How do you cover a patch of greasy side chains when it is laced with lysines, arginines and aspartates that would rather stay in water? That is the problem posed by this largely helical site on Rpo4, a DNA-directed RNA polymerase subunit from a Candidatus Woesearchaeota archaeon. Our binder is a 64-residue miniprotein that meets it with two helices. All structures and binding outcomes here are computer predictions, not measurements.

Target sequence: MAGIQVIKENPLCLAEIRQKLEEIKKRDKELNFRAKKTEDYLNSVTKLKLQKAEELKKELHNLGIERLRPLLIVKLIDVLPKDMDSLRALFSNESLSLKEEDFTKILDVVKKYV

Starting binder: SKERLEKELEFNQALRNVFQQFDEIEEEEKKKGRSEEEITKILDDMLEDFLEEQDEIFEELMSN

Computed backbone of the complex, before any changes:
């Protein structure tokens, strides 16, 4: 069995990573050059504020779709696909098989936050 | 594009891996008696190494 070790059962989405970087910034009163570049990236790509990202994470988890693992949920939050083609593209490299109705349920939830 | 999405996902996963280690590293270094400043340098060095390793992808993502 491949021991995929998730450091936490709840992997971090980009909004949560941005929060951790902000906590470092407050502790140290500034960010070094590389941390500032990381902050700029996160500000440019993070689509949801932290609370909305947490709400979406719960809603996706609550769909009860067995093969929708926590890491896939995080990718959905980070990418926030707007249509079925974008959603399928996100899953194209995954070795799991979701039913068509599962894709529809996921997209319906995600679109509420677009 | 699909290629941009794949690069974004790869970069985001690498970034996630770095940040998911921070709590454990911070806890361990505090037990060793390191100051907040020393811990900050360790975390900054991790981010620097990450961005240096991923520089080409990062610049592409930031340029559009």
């Amino acid at each position: 069995m491949a021991g995929i070790q998730v450091i936490k059962e709840n992997p971090l989405c980009l909004a949560e990573i941005r929060q951790k970087l902000e906590e470092i910034k407050k502790r140290d009163k500034e960010l070094n050059f590389r941390a500032k570049k990381t902050e700029d990236y996160l500000n440019s790509v993070t689509k949801l504020k932290l609370q909305k990202a947490e709400e979406l994470k719960k809603e996706l988890h609550n769909l009860g779709i067995e093969r929708l693992r926590p890491l896939l949920i995080v990718k959905l939050i980070d990418v926030l696909p707007k249509d079925m083609d974008s959603l399928r593209a996100l899953f194209s490299n995954e070795s799991l098989s979701l039913k068509e109705e599962d894709f529809t349920k996921i997209l319906d939830v995600v679109k509420k936050y677009v | 594009s699909k290629e941009r999405l794949e690069k974004e996902l790869e970069f985001n996963q690498a970034l996630r891996n770095v940040f998911q280690q921070f709590d454990e590293i911070e806890e361990e270094e505090k037990k060793k008696g390191r100051s907040e400043e020393e811990i900050t340098k360790i975390l900054d060095d991790m981010l620097e190494d990450f961005l240096e390793e991923q520089d080409e992808i990062f610049e592409e993502l930031m340029s559009n």

Each round makes one mutation in the best design so far, and a mutation is kept only when the design scores higher.

## Round 1: position 19

Q: What happens with tyrosine in place of Phe19, on the binder's first helix?

A: The design scores below the start. Phenylalanine rests against the target's Ile17, Lys20 and Leu21. Tyrosine keeps Ile17 and reaches Thr38, but lets go of Lys20 and Leu21. Its hydroxyl probably sits poorly in this greasy spot.

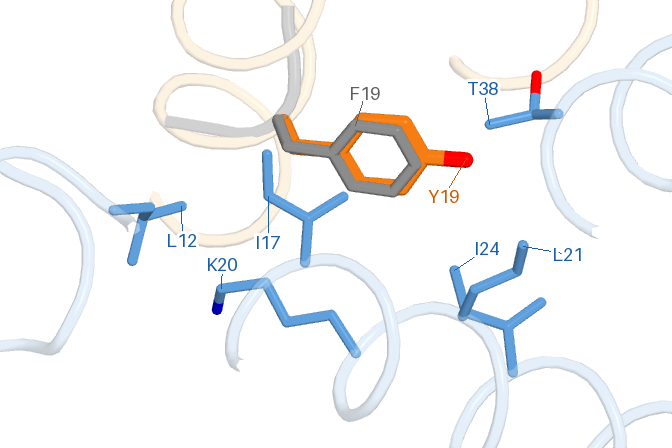
Tyrosine (new side chain, orange) in place of Phe19 (old, gray), with target residues in blue, including Ile17, Lys20, Leu21 and Thr38. These views use one predicted model apiece and draw its polar contacts as dashes; the description keeps to bonds found in a majority of the models.

## Round 2: position 51

Q: How about methionine in place of Leu51, on the second helix?

A: This scores above the start and becomes the best design so far. Leucine leans on the target's Arg34, whereas methionine lies against Lys37, and the binder's Phe19 gains contact with the target's Thr38. A longer, flexible side chain may fit better along lysine's hydrocarbon stem.

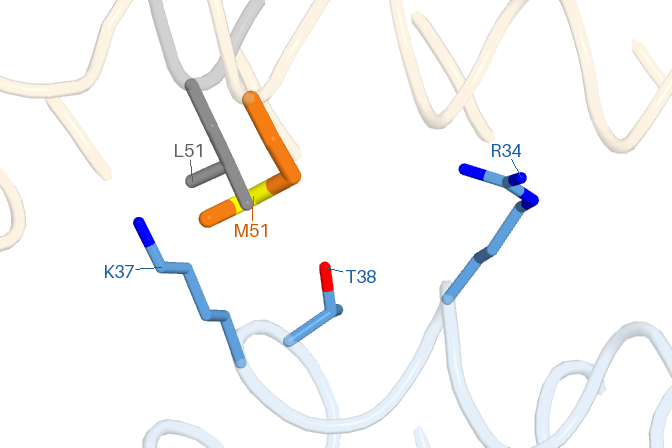
Methionine in place of Leu51, with the target's Arg34, Lys37 and Thr38.

## Round 3: position 26

Q: What does glycine in place of Glu26 do to the first helix?

A: It scores below the best design so far. Glutamate forms a salt bridge with the target's Arg27, and glycine makes no lasting contact. Glycine also tends to loosen helices, which may explain why the binder's Asn12, Phe19 and Gln20 lose contacts too.

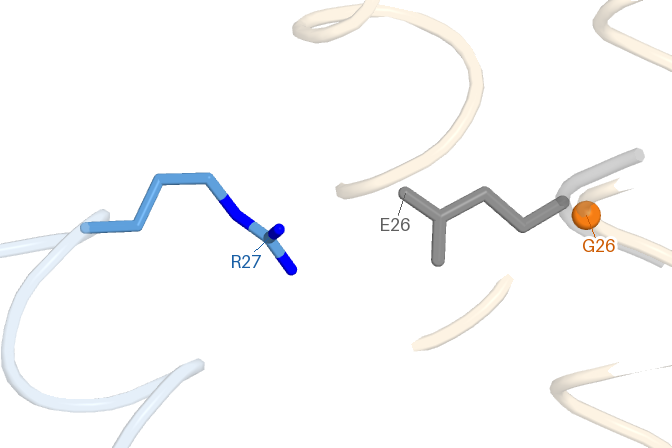
Glycine in place of Glu26, with the target's Arg27.

## Round 4: position 15

Q: What about tyrosine in place of Leu15, in the same helix?

A: The score drops. Leucine nestles among the target's Ile17, Thr38, Tyr41 and Leu42. Tyrosine adds a hydrogen bond to Thr38 but gives up Ile17 and Leu42, suggesting that a snug hydrophobic fit is worth more here.

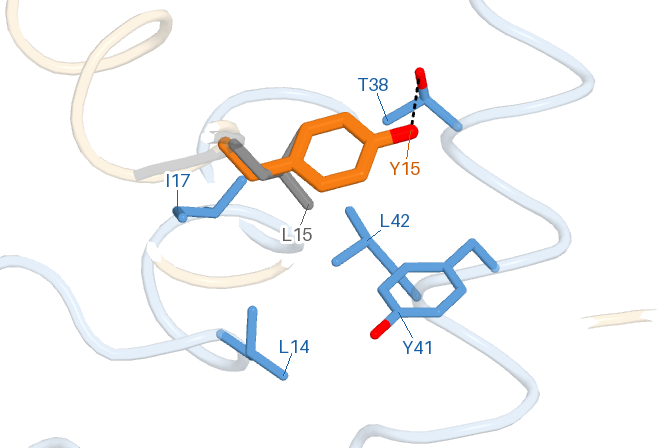
Tyrosine in place of Leu15, with the target's Ile17, Thr38, Tyr41 and Leu42.

## Round 5: position 16

Q: Next door, how does asparagine in place of Arg16 fare?

A: It lands below the best design so far. Both residues touch the target's Pro11 and Leu12 and hydrogen-bond to the Leu12 backbone. Only arginine also reaches Leu71 and pairs with Asp78, so its length and charge are the likely advantage.

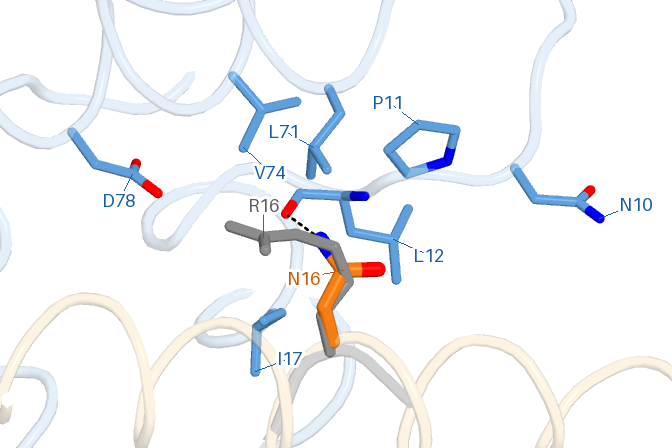
Asparagine in place of Arg16, with target residues including Pro11, Leu12, Leu71 and Asp78.

## Round 6: position 61

Q: What comes of lysine in place of Leu61, near the end of the second helix?

A: The design scores far below the best so far. Leucine presses against the target's Tyr41, while lysine only grazes it, and the binder's Asn12 stops packing on that ring too. A charged side chain that prefers water seems a poor cover for this aromatic surface.

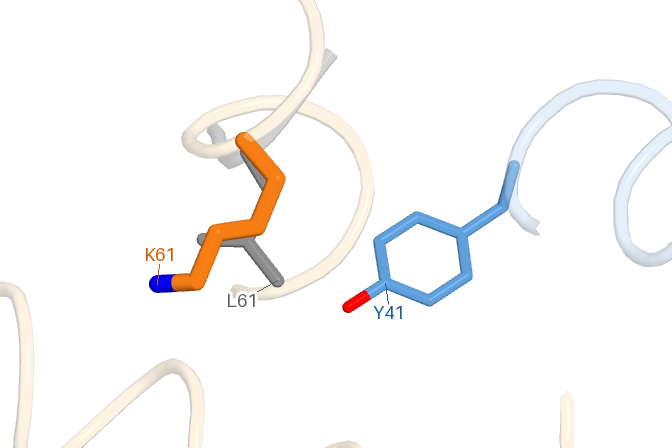
Lysine in place of Leu61, with the target's Tyr41.

## Round 7: position 43

Q: And asparagine in place of Leu43, earlier in that helix?

A: The score holds about level, so leucine stays. It only brushes the target's Arg27, and asparagine has no stable contact. Arg27 loses its bonds to the binder's Glu26, Glu36 and Thr40 but picks up Asp44, which may compensate.

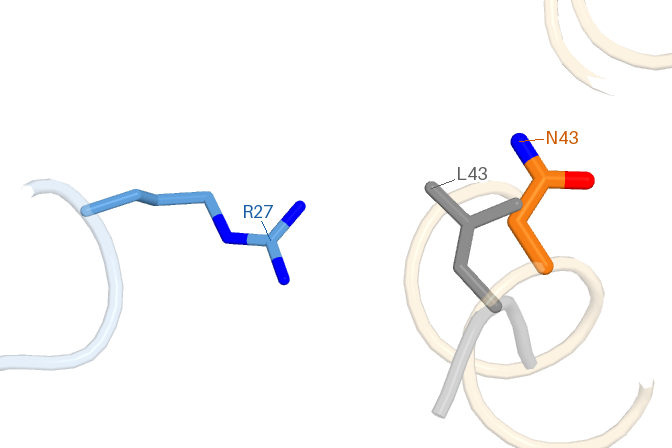
Asparagine in place of Leu43, with the target's Arg27.

## Round 8: position 8

Q: What happens with aspartate in place of Glu8, early in the first helix?

A: There is little change. Glutamate skims the target's Tyr41 and Val45. The shorter aspartate hydrogen-bonds to Tyr41, but the binder's Leu15 slips off the target's Ile17 and Leu42, perhaps cancelling the gain.

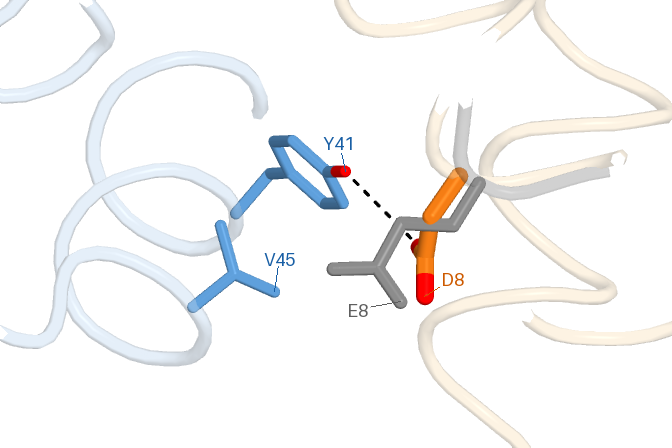
Aspartate in place of Glu8, with the target's Tyr41 and Val45.

## Round 9: position 48

Q: How does a charge reversal go, with arginine in place of Glu48 on the second helix?

A: It scores about even with the best design so far. A salt bridge to the target's Arg34 gives way to two positive charges close together. The contacts do not explain why this costs so little.

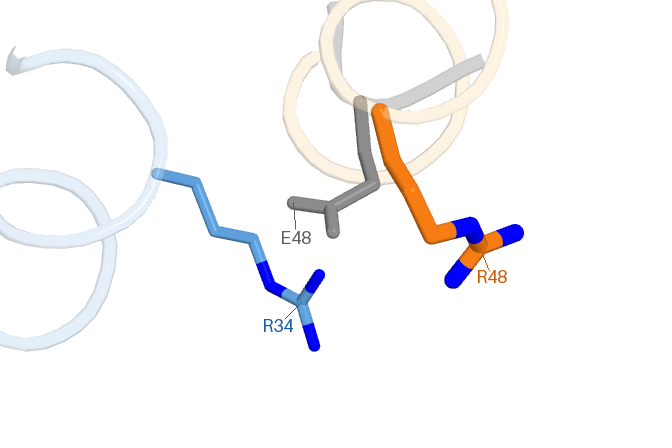
Arginine in place of Glu48, with the target's Arg34.

## Round 10: position 8

Q: Back on the first helix, what about glutamine in place of Glu8?

A: The score barely moves. Glutamine skims the target's Tyr41 and Val45 just as glutamate does. Together with round 8, this suggests that neither charge nor exact length matters much at this fringe position.

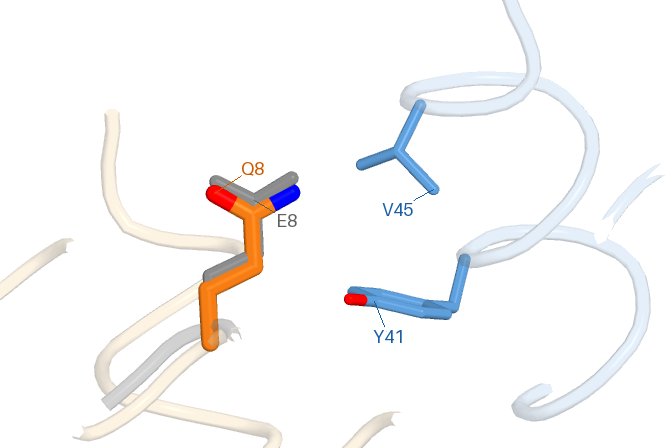
Glutamine in place of Glu8, with the target's Tyr41 and Val45.

## Round 11: position 52

Q: What does aspartate in place of Glu52, midway along the second helix, do?

A: The result is roughly a tie. Glutamate has no regular partner on the target, and aspartate finds a salt bridge with Arg34. As in round 9, pairing with that arginine seems to count for little, possibly because water screens the charges.

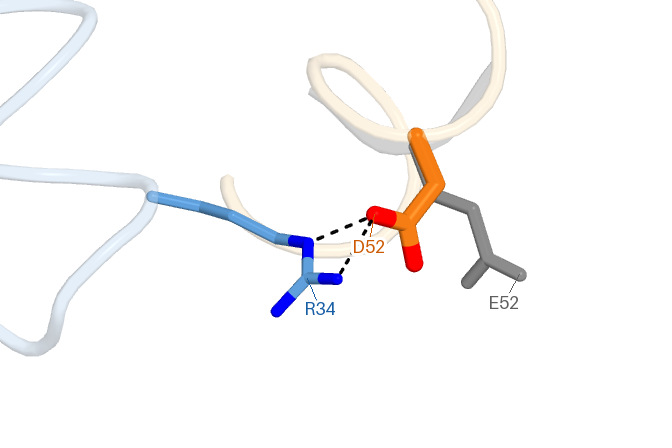
Aspartate in place of Glu52, with the target's Arg34.

## Round 12: position 61

Q: How does the second helix take methionine in place of Leu61?

A: It scores below the best design so far, though by less than lysine does. Methionine still lies against the target's Tyr41, but the binder's Asn12 loses its packing there and Phe19 leaves the target's Thr38. Being hydrophobic is apparently not enough, and leucine's branched shape may matter as well.

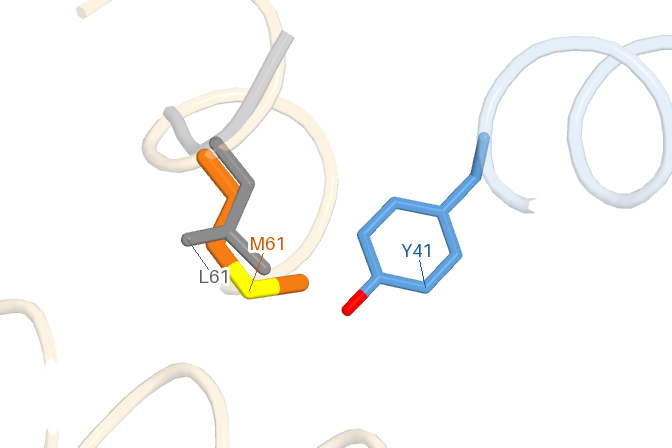
Methionine in place of Leu61, with the target's Tyr41.

## Round 13: position 58

Q: One turn earlier, what about tyrosine in place of Phe58?

A: This scores above the best design so far and replaces it, keeping Met51. The ring still sits against the target's Lys37 and Tyr41, and tyrosine adds a hydrogen bond to the Lys37 backbone. Unlike in rounds 1 and 4, the new residue retains the old one's packing, which plausibly outweighs the contacts lost at the binder's Asn12 and Phe19.

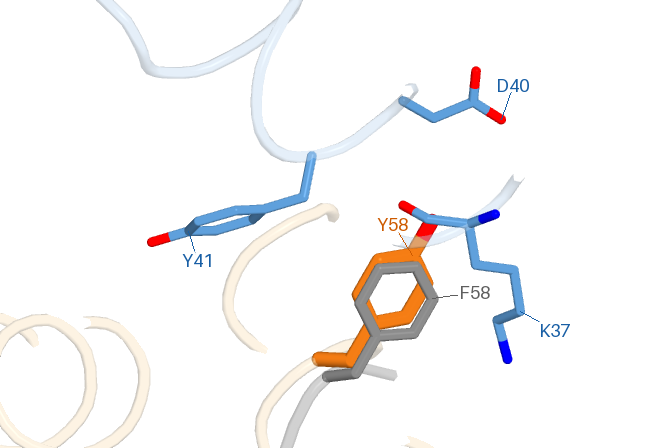
Tyrosine in place of Phe58, with the target's Lys37, Asp40 and Tyr41.

## Round 14: position 6

Q: What follows from alanine in place of Glu6, near the start of the first helix?

A: The two designs score about the same. Glutamate touches the target's Asn93 and alanine does not, so this outlying contact looks dispensable.

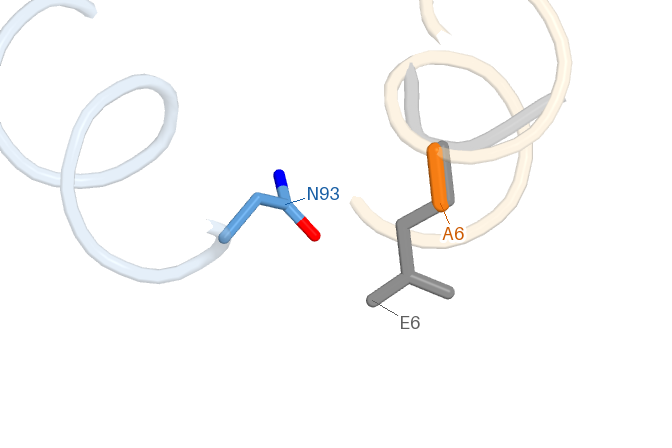
Alanine in place of Glu6, with the target's Asn93.

## Round 15: position 23

Q: Further along that helix, how does isoleucine in place of Asp23 fare?

A: It comes in above the best design so far and is carried forward. Aspartate's salt bridge with the target's Lys20 disappears, and isoleucine makes only glancing contact with Leu12 and Lys20. Meanwhile, the binder's Gln20 settles against the target's Ile7. Removing a charge beside greasy residues may help, but the contacts explain the gain only partly.

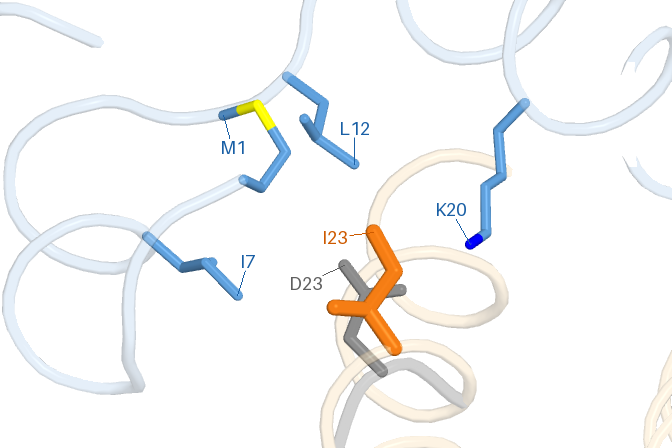
Isoleucine in place of Asp23, with the target's Met1, Ile7, Leu12 and Lys20.

## Round 16: position 36

Q: What about aspartate in place of Glu36, at the start of the second helix?

A: The score is essentially unchanged. Both side chains lie against the target's Arg27, and aspartate adds a salt bridge to it. That arginine already has an acidic partner in the binder's Glu26, so another may offer little.

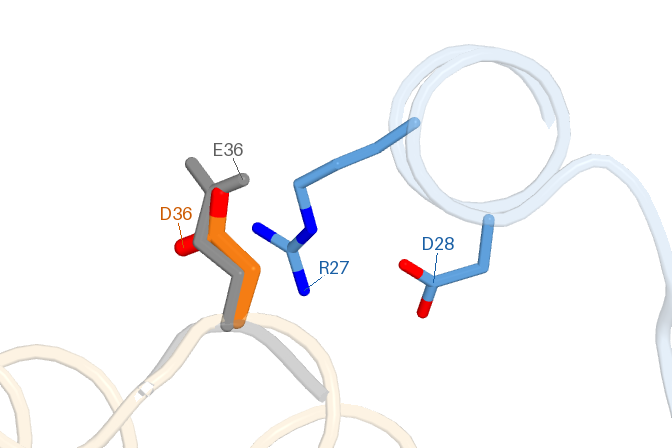
Aspartate in place of Glu36, with the target's Arg27 and Asp28.

## Round 17: position 44

Q: What happens with asparagine in place of Asp44, on the same helix?

A: It scores on a par with the best design so far. Both residues touch and hydrogen-bond to the target's Asn32, with asparagine's bond involving backbone. The negative charge appears unnecessary here.

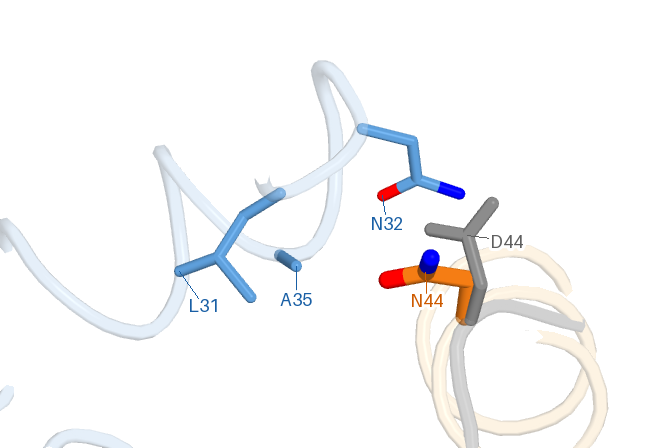
Asparagine in place of Asp44, with the target's Leu31, Asn32 and Ala35.

## What this target wants

The best design overall comes from round 15 and carries Ile23, Met51 and Tyr58. It scores far above the start, and its interface is predicted with confidence.

Final binder: SKERLEKELEFNQALRNVFQQFIEIEEEEKKKGRSEEEITKILDDMLEDFMEEQDEIYEELMSN

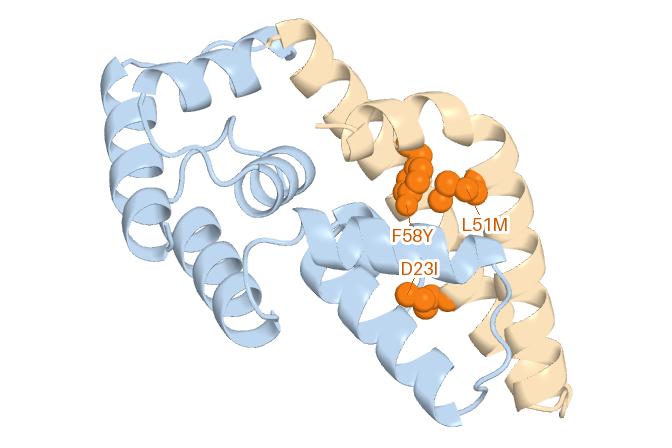
The final complex, with the target in pale blue, the binder in pale orange and the mutated side chains as orange spheres.

On the binder's first helix, the predictions favor hydrophobic side chains without hydroxyls at Leu15 and Phe19, facing the target's Ile17, Leu21, Thr38 and Leu42. They also favor the long, positive Arg16 reaching the target's Asp78, an acidic Glu26 beside its Arg27, and isoleucine over aspartate at binder position 23.

On the second helix, they favor flexible Met51 along the target's Lys37, Tyr58 both packing against that lysine and bonding to its backbone, and branched Leu61 on the target's Tyr41. Binder positions 6, 8, 36, 43, 44, 48 and 52 tolerate the mutations tried, and extra salt bridges there bring no clear predicted gain.

The predictions argue against glycine at binder position 26, a short neutral residue at 16, and tyrosines that sacrifice packing at 15 or 19. Most of all, they argue against trading Leu61's hydrophobic cover of the target's Tyr41 for a charged lysine.